Interviewer: What is the target?

Designer: It is the UPF0102 protein XD89_0222 from Chloroflexota, or possibly one domain of it. The site spans several strands and nearby loops and helices.

Interviewer: The target sequence is: MAHGYRKTLGDWGEQAASTYLEKLGYEIIARNFHTRHGELDLIAMKDKCLCFIEVKTRSNHAYGLGEEAITAKKLQAMLASIAVYLESLGNEAPIEWQIDAVIVEGYKGDPAPMILHFENIGEDAL

The starting nanobody is: QVQLVETGGGLVQPGGSLRLSCTASGFTFRNGLMTWYRQAPGKQRELVAVIIVMFGKTNYTDSVRGRFTISRDNTKNMVYLQMNSLKPEDTAVYYCNVFGTSSWGQGTQVTVSS

The two are predicted to dock like this:
Amino acid sequence: MAHGYRKTLGDWGEQAASTYLEKLGYEIIARNFHTRHGELDLIAMKDKCLCFIEVKTRSNHAYGLGEEAITAKKLQAMLASIAVYLESLGNEAPIEWQIDAVIVEGYKGDPAPMILHFENIGEDAL
Amino acid sequence: QVQLVETGGGLVQPGGSLRLSCTASGFTFRNGLMTWYRQAPGKQRELVAVIIVMFGKTNYTDSVRGRFTISRDNTKNMVYLQMNSLKPEDTAVYYCNVFGTSSWGQGTQVTVSS
């Protein structure tokens, strides 16, 4: 099924991004955190900064099976979900947080996918 | 309907420079995750550079980092690829694309040879 294939590719991409981030010293706190506003792909911590990471995956074997663009509407939905997550932490919520993007290009099971990390993508728009 | 038109390719000697242009339409440009890809004969299309249009944030594959610069012009809905210090292995058809679409332009040929 086309929808099932896209979800499986996305799951692989999120795992690839998680592995990449862990090698850089990030602690993965949560994956696929769901709220009524949408889903946060990865939540990670590094240097006391909470990073909310949007993962975009594209197959280099099947052109046109890309994920949605990173839009202002997507960012607003993320901000709403981040607020829910931060409220759940209460007084333990870290002072610093940011939104990152990770672009993964490869194929499901690729041992060496291309990964491009964009730190703090919402800084200028917010 | 997404439409992408690449221009600016040509024949250049090693060490030379070219600037590619991409005109993009059929989507809200500022929301785009714009990319340049290239495809050499007999090879898979490969990602070269990415720009998050809304924020101006860029990244590159290692083979072009420091030599190529992706940029955008929000008033003209255009993306550029400035290619400096060109090498024969940069020879390829270059395509721009917006992430999340299956639409591709015709591309523009870049040939680097002495």

How should I read the results?

Designer: Every structure and binding outcome here comes from calculation, not experiment. Numbering is sequential along each chain, without an antibody scheme.

Interviewer: What happens with the binder changes I52Y in CDR2, and G100F and T101L in CDR3?

Designer: The start has no reliable pose, so the old contacts are unknown. Predicted binding is about the same, and the start stays. The variant cannot be placed reliably either.

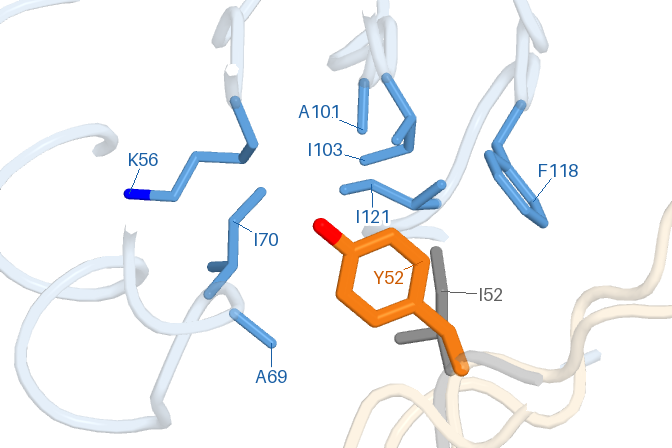
I52Y near target K56, I70 and F118, with the old side chain gray, the new one orange and target residues blue. Throughout, dashed lines are the polar contacts of just the one model drawn; the description keeps to bonds found in a majority of the models.

Interviewer: And V50I in CDR2 with F99A in CDR3?

Designer: Again the old contacts are unknown. This variant scores below the start and is dropped. Without a dependable pose, contacts cannot explain why.

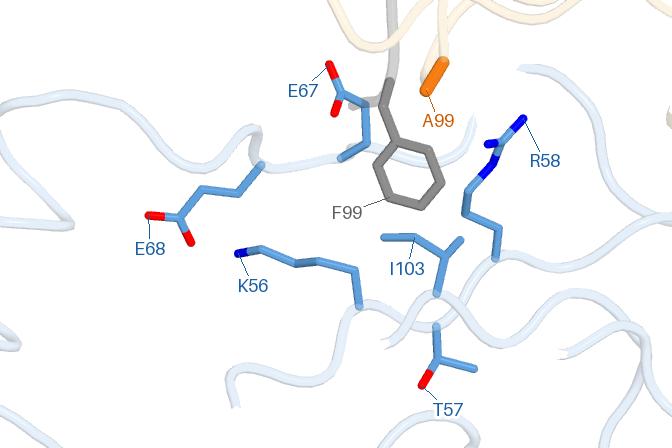
F99A beside target K56, T57, R58 and I103.

Interviewer: What about I52L with the CDR3 changes F99L and S102D?

Designer: From the same uncertain start, predicted binding is weaker, so none is kept. The pose remains unresolved, and no single change can be blamed.

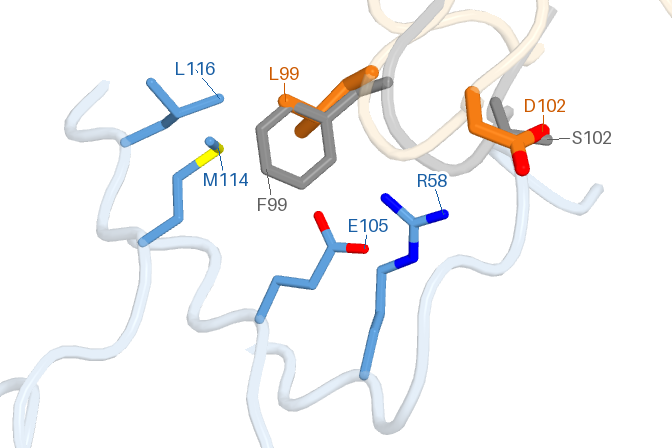
F99L and S102D near target R58, E105, M114 and L116, with the old binder laid onto the new pose.

Interviewer: And L33I alone, in CDR1?

Designer: L33 has no known partners. The variant is predicted to bind better and becomes the best design so far. A credible pose appears, with I33 against target I70. Isoleucine branches closer to the backbone than leucine, which may suit that hydrophobic spot.

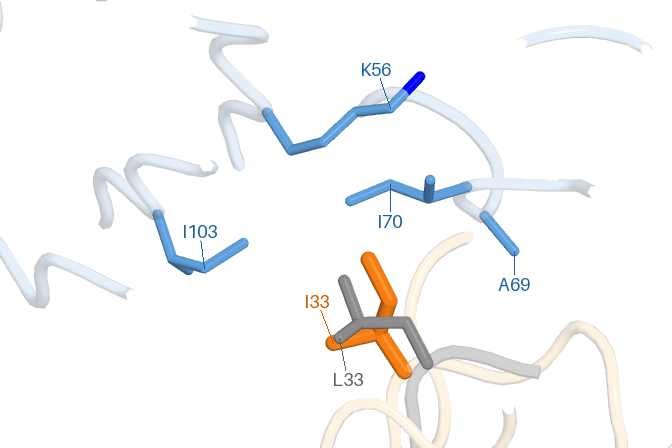
L33I among target K56, A69, I70 and I103.

Interviewer: What does S102D do by itself?

Designer: S102 grazes target Y63 and G64. Predicted binding is stronger, so the change stays. D102 lightly touches target R58 and G64. A negative charge near arginine might help in this setting, but such faint contacts are weak evidence.

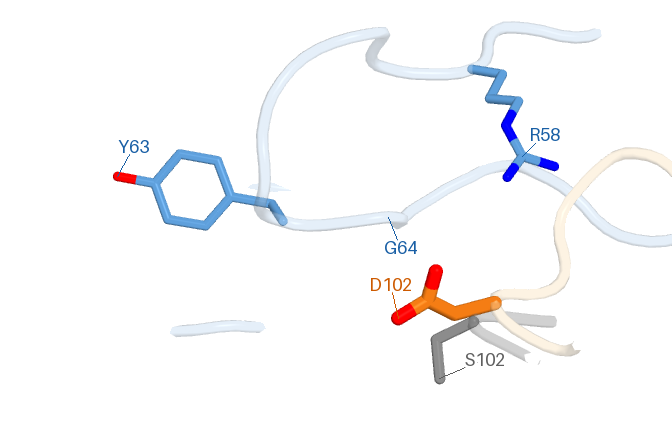
S102D near target R58, Y63 and G64.

Interviewer: How about I52L and M54L, both in CDR2?

Designer: I52 rests on target F118, and M54 on target T71 and A72. The pair scores above the best design so far and is kept. Those contacts persist, L52 also reaches target I70, and binder Y37 gains a hydrogen bond to target R58. A closer hydrophobic fit is plausible, though neither change is isolated.

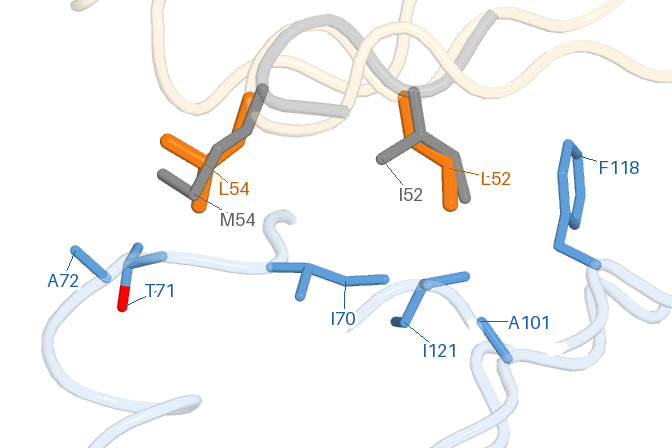
I52L and M54L with target I70, T71, A72 and F118.

Interviewer: And F99L on its own?

Designer: F99 lies against target K56, T57, R58 and I103. The variant is predicted to bind far worse, so F99 stays. Leucine meets target R58, E68 and I103 but misses K56 and T57, while binder L52 loses target I70 and binder W104 loses target Y63. This strand surface probably needs a broad, flat ring.

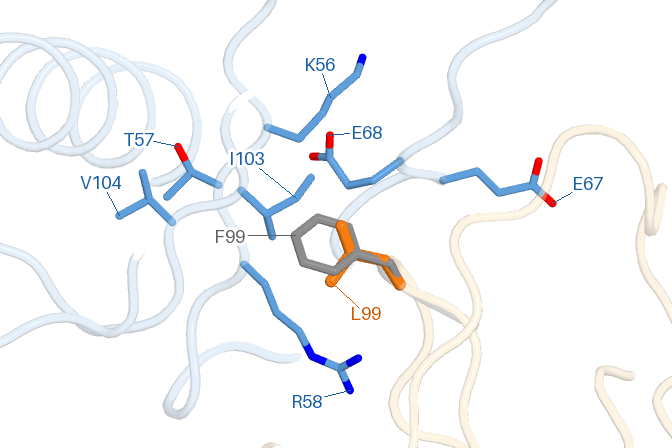
F99L against target K56, T57, R58, E68 and I103.

Interviewer: What about N97T in CDR3?

Designer: N97 hydrogen-bonds to target R58. Predicted binding is weaker, and the change is dropped. Threonine only brushes that arginine, and binder F99 loses target K56 and T57. The shorter, branched side chain may miss the bond and shift the loop.

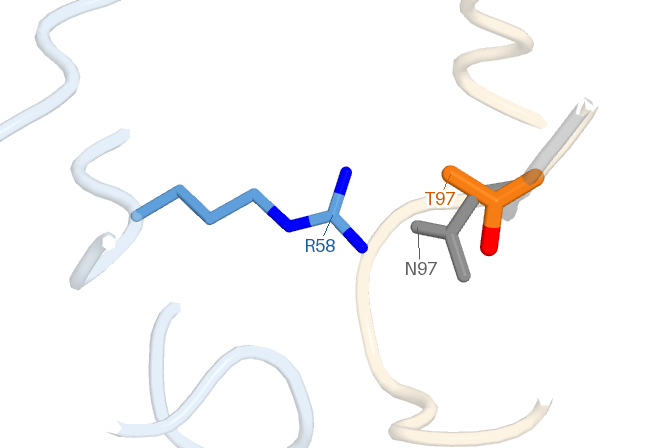
N97T beside target R58.

Interviewer: And G56N in CDR2 with T101G?

Designer: G56 has no lasting contact, while T101 hydrogen-bonds through its backbone to target R58. The pair scores below the best design so far and is set aside. G101 keeps that bond, but binder N97 loses its own and binder W104 leaves target Y63. These losses may outweigh new packing by binder I33 and D102.

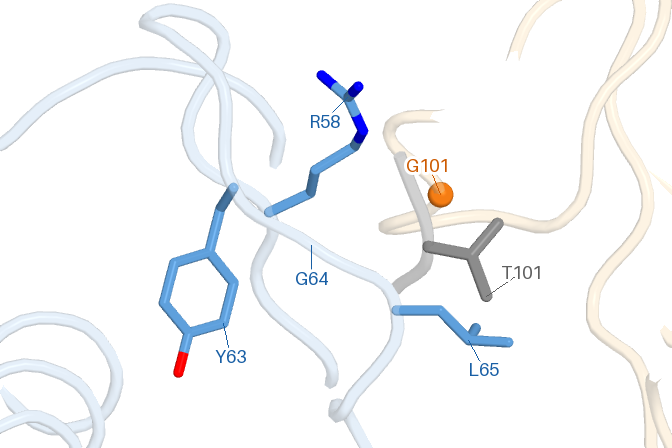
T101G near target R58, Y63 and G64.

Interviewer: What about I33V with the CDR2 changes F55L and N59F?

Designer: I33 contacts target A69 and I70, and F55 covers target I70, L75 and I121. N59 meets target L116 and F118 and hydrogen-bonds to the backbone of target H117. Predicted binding is far weaker, so all three are discarded. No reliable pose remains. Smaller hydrophobic side chains and a lost hydrogen bond could each contribute.

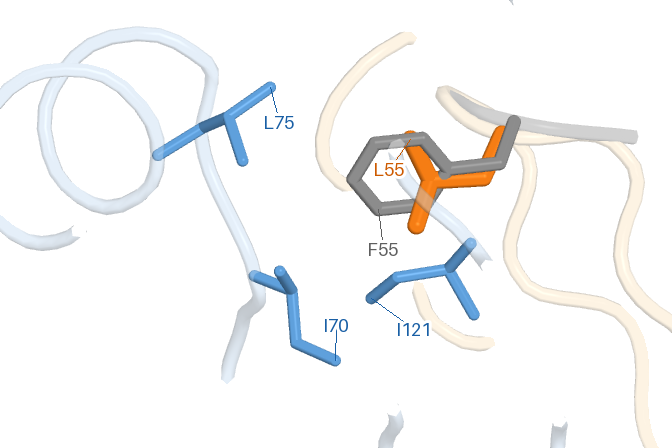
F55L near target I70, L75 and I121, with the variant laid onto the earlier design's pose.

Interviewer: And R30S in CDR1 with T58S in CDR2?

Designer: R30 skims target A72, and T58 skims target F118. This variant is predicted to bind better, and both changes carry forward. S30 has no stable contact, binder S58 still skims target F118, and binder I33 gains target I103. The benefit may be indirect, since the changed residues' contacts do not explain it.

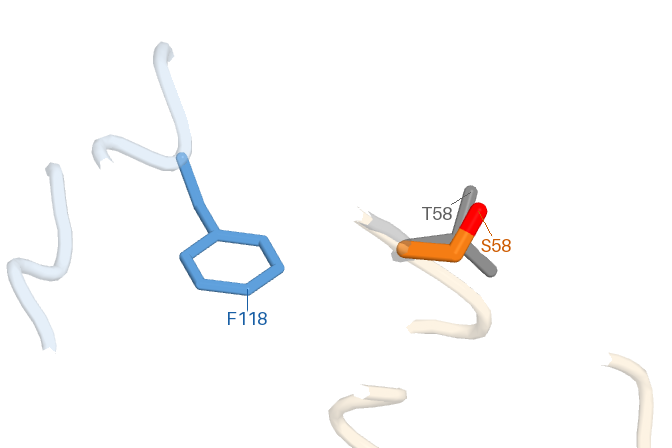
T58S beside target F118.

Interviewer: What do N97E and G100P do?

Designer: N97 bonds to target R58, and G100 lies lightly along that arginine and the target loop from G64 to E68. The variant scores far below the best design so far and is dropped. E97 forms a salt bridge with target R58, yet binder I33 and L52 both lose target I70. Rigid proline or the longer glutamate may displace the binder.

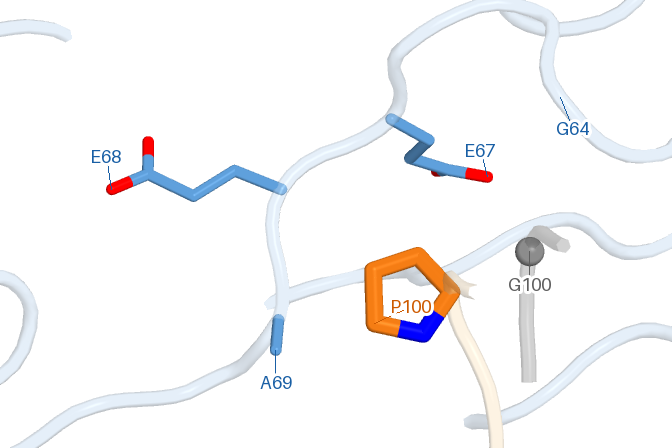
G100P near target G64, E67, E68 and A69.

Interviewer: And F99W?

Designer: F99 still sits on target K56, T57, R58 and I103. Predicted binding is essentially unchanged, so phenylalanine stays. Tryptophan covers the same residues, consistent with a preference for aromatic rings, though binder I33 loses target I103 and binder K57 loses a salt bridge to target D124.

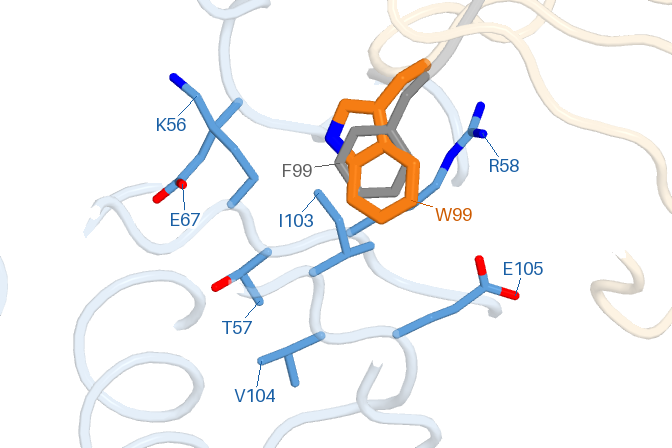
F99W against target K56, T57, R58 and I103.

Interviewer: How about T28D and N31G in CDR1, with T101G?

Designer: T28 has no steady partner. N31 touches target T71 and shares a backbone hydrogen bond with target I70. T101 touches target E68, and its backbone bonds to target R58. Predicted binding is stronger, and all three are kept.

G31 retains its bond, while D28 and G101 make only glancing contact. Binder F99 now pairs backbones with target E68, binder V98 meets target E67, and binder L52 reaches target I121. The bonds from binder positions 37, 97 and 101 to target R58 disappear. The glycines may let the loops settle differently, but T101G also appeared in a weaker variant, so its own role is unclear.

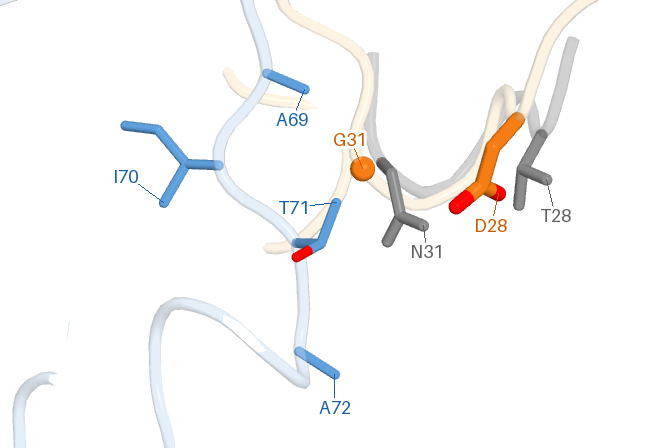
N31G and T28D beside target A69, I70, T71 and A72.

Interviewer: What about going back with D102S?

Designer: D102 now only brushes target G64. The variant scores about level, so aspartate stays. Serine makes the same faint contact, suggesting that aspartate's earlier advantage depended on having target R58 nearby.

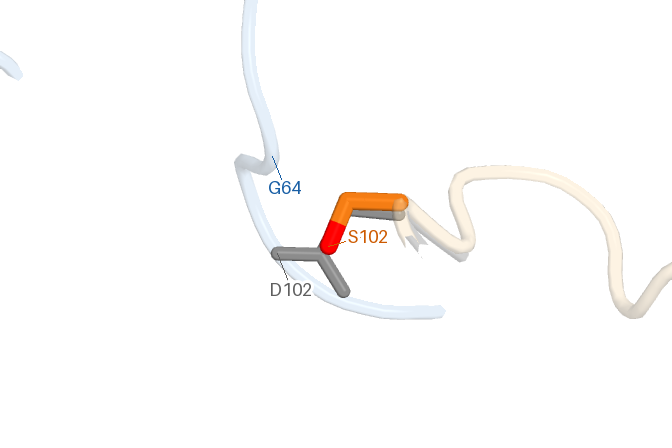
D102S beside target G64.

Interviewer: And D28S with L54T?

Designer: D28 grazes target T71, and L54 rests against it. The pair is predicted to bind far worse and is discarded. S28 has no steady contact, while T54 hydrogen-bonds to the backbone of target I70. Binder I33, L52 and V98 lose target E68, I121 and E67, respectively. The new bond apparently cannot replace that packing, though either change could be responsible.

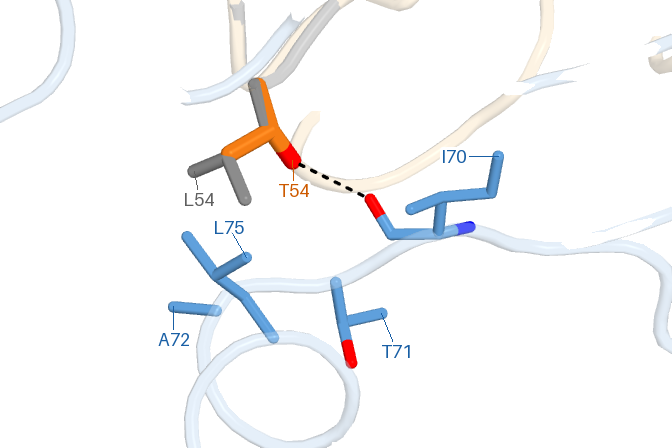
L54T near target I70, T71, A72 and L75.

Interviewer: What does D102N do?

Designer: D102 has just its light touch on target G64. Predicted binding holds steady, and aspartate remains. Asparagine lies against target Y63 and G64 and bonds to the latter's backbone, so extra contact here seems to add little.

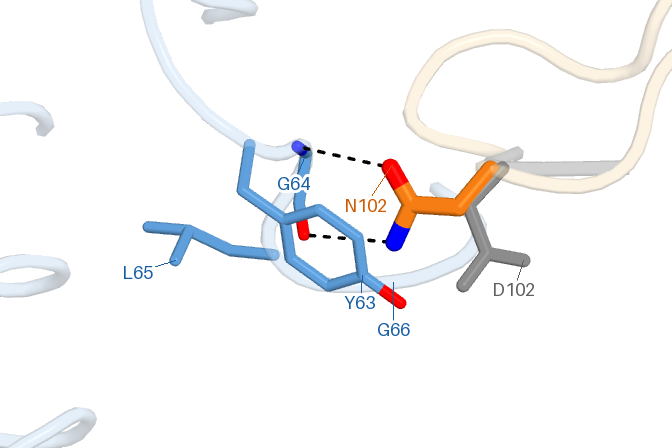
D102N along target Y63, G64, L65 and G66.

Interviewer: And F55A, N59I and G100N together?

Designer: F55 covers target I70, L75, I121 and G122. N59 holds the target strand from L116 to F118, and G100 skims target R58 and G66 to E68. Predicted binding is far weaker, and none is kept. The pose becomes uncertain, plausibly because the ring and the hydrogen-bonding amide are gone, though replacing glycine may matter too.

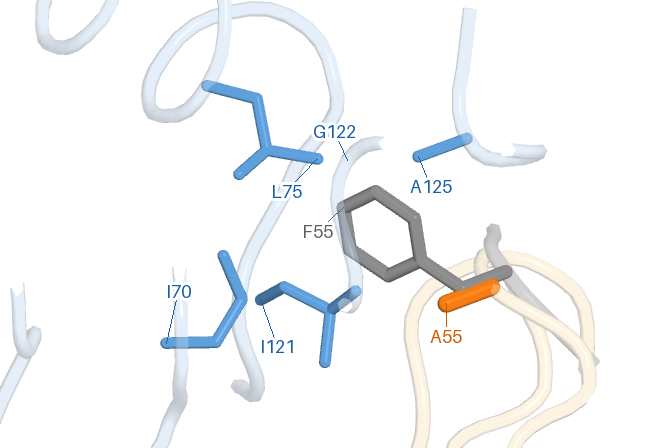
F55A near target I70, L75, I121 and G122.

Interviewer: Which design is best overall?

Designer: The one carrying T28D, R30S, N31G, L33I, I52L, M54L, T58S, T101G and S102D. It is predicted to bind far better than the start, with a confidently modelled interface.

Its sequence is: QVQLVETGGGLVQPGGSLRLSCTASGFDFSGGIMTWYRQAPGKQRELVAVILVLFGKSNYTDSVRGRFTISRDNTKNMVYLQMNSLKPEDTAVYYCNVFGGDSWGQGTQVTVSS

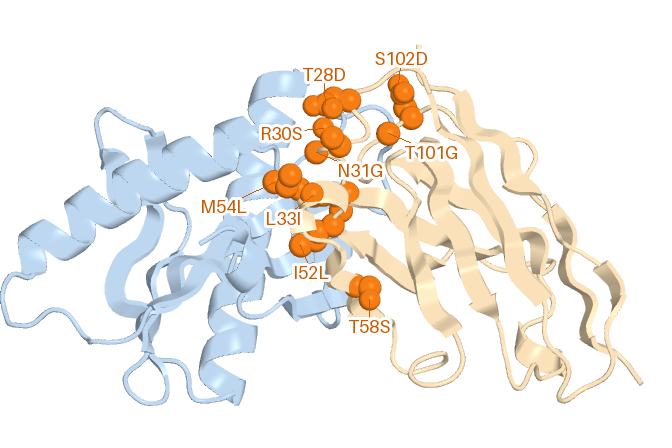
The final complex, with the target pale blue, the binder pale orange and side chains that differ from the start as orange spheres.

Interviewer: What does this target want from a binder?

Designer: The predictions favor hydrophobic packing supported by hydrogen bonds to the target's backbone. Binder position 99 wants an aromatic ring over target K56, T57, R58 and I103, and position 33 suits isoleucine beside target I70. In CDR2, V50, L52, L54 and F55 cover the patch around target I70, T71, L75, F118 and I121. Binder G31, N59 and F99 bond to the backbones of target I70, H117 and E68, respectively. Position 102 tolerates aspartate, serine or asparagine in the final setting.

The predictions argue against shrinking binder F99 or putting threonine at 97. Less certainly, because the changes came in groups, they disfavor a smaller residue at 55, a hydrophobic one at 59, threonine at 54 and proline at 100. They also disfavor gaining a salt bridge or hydrogen bond at the expense of the surrounding packing.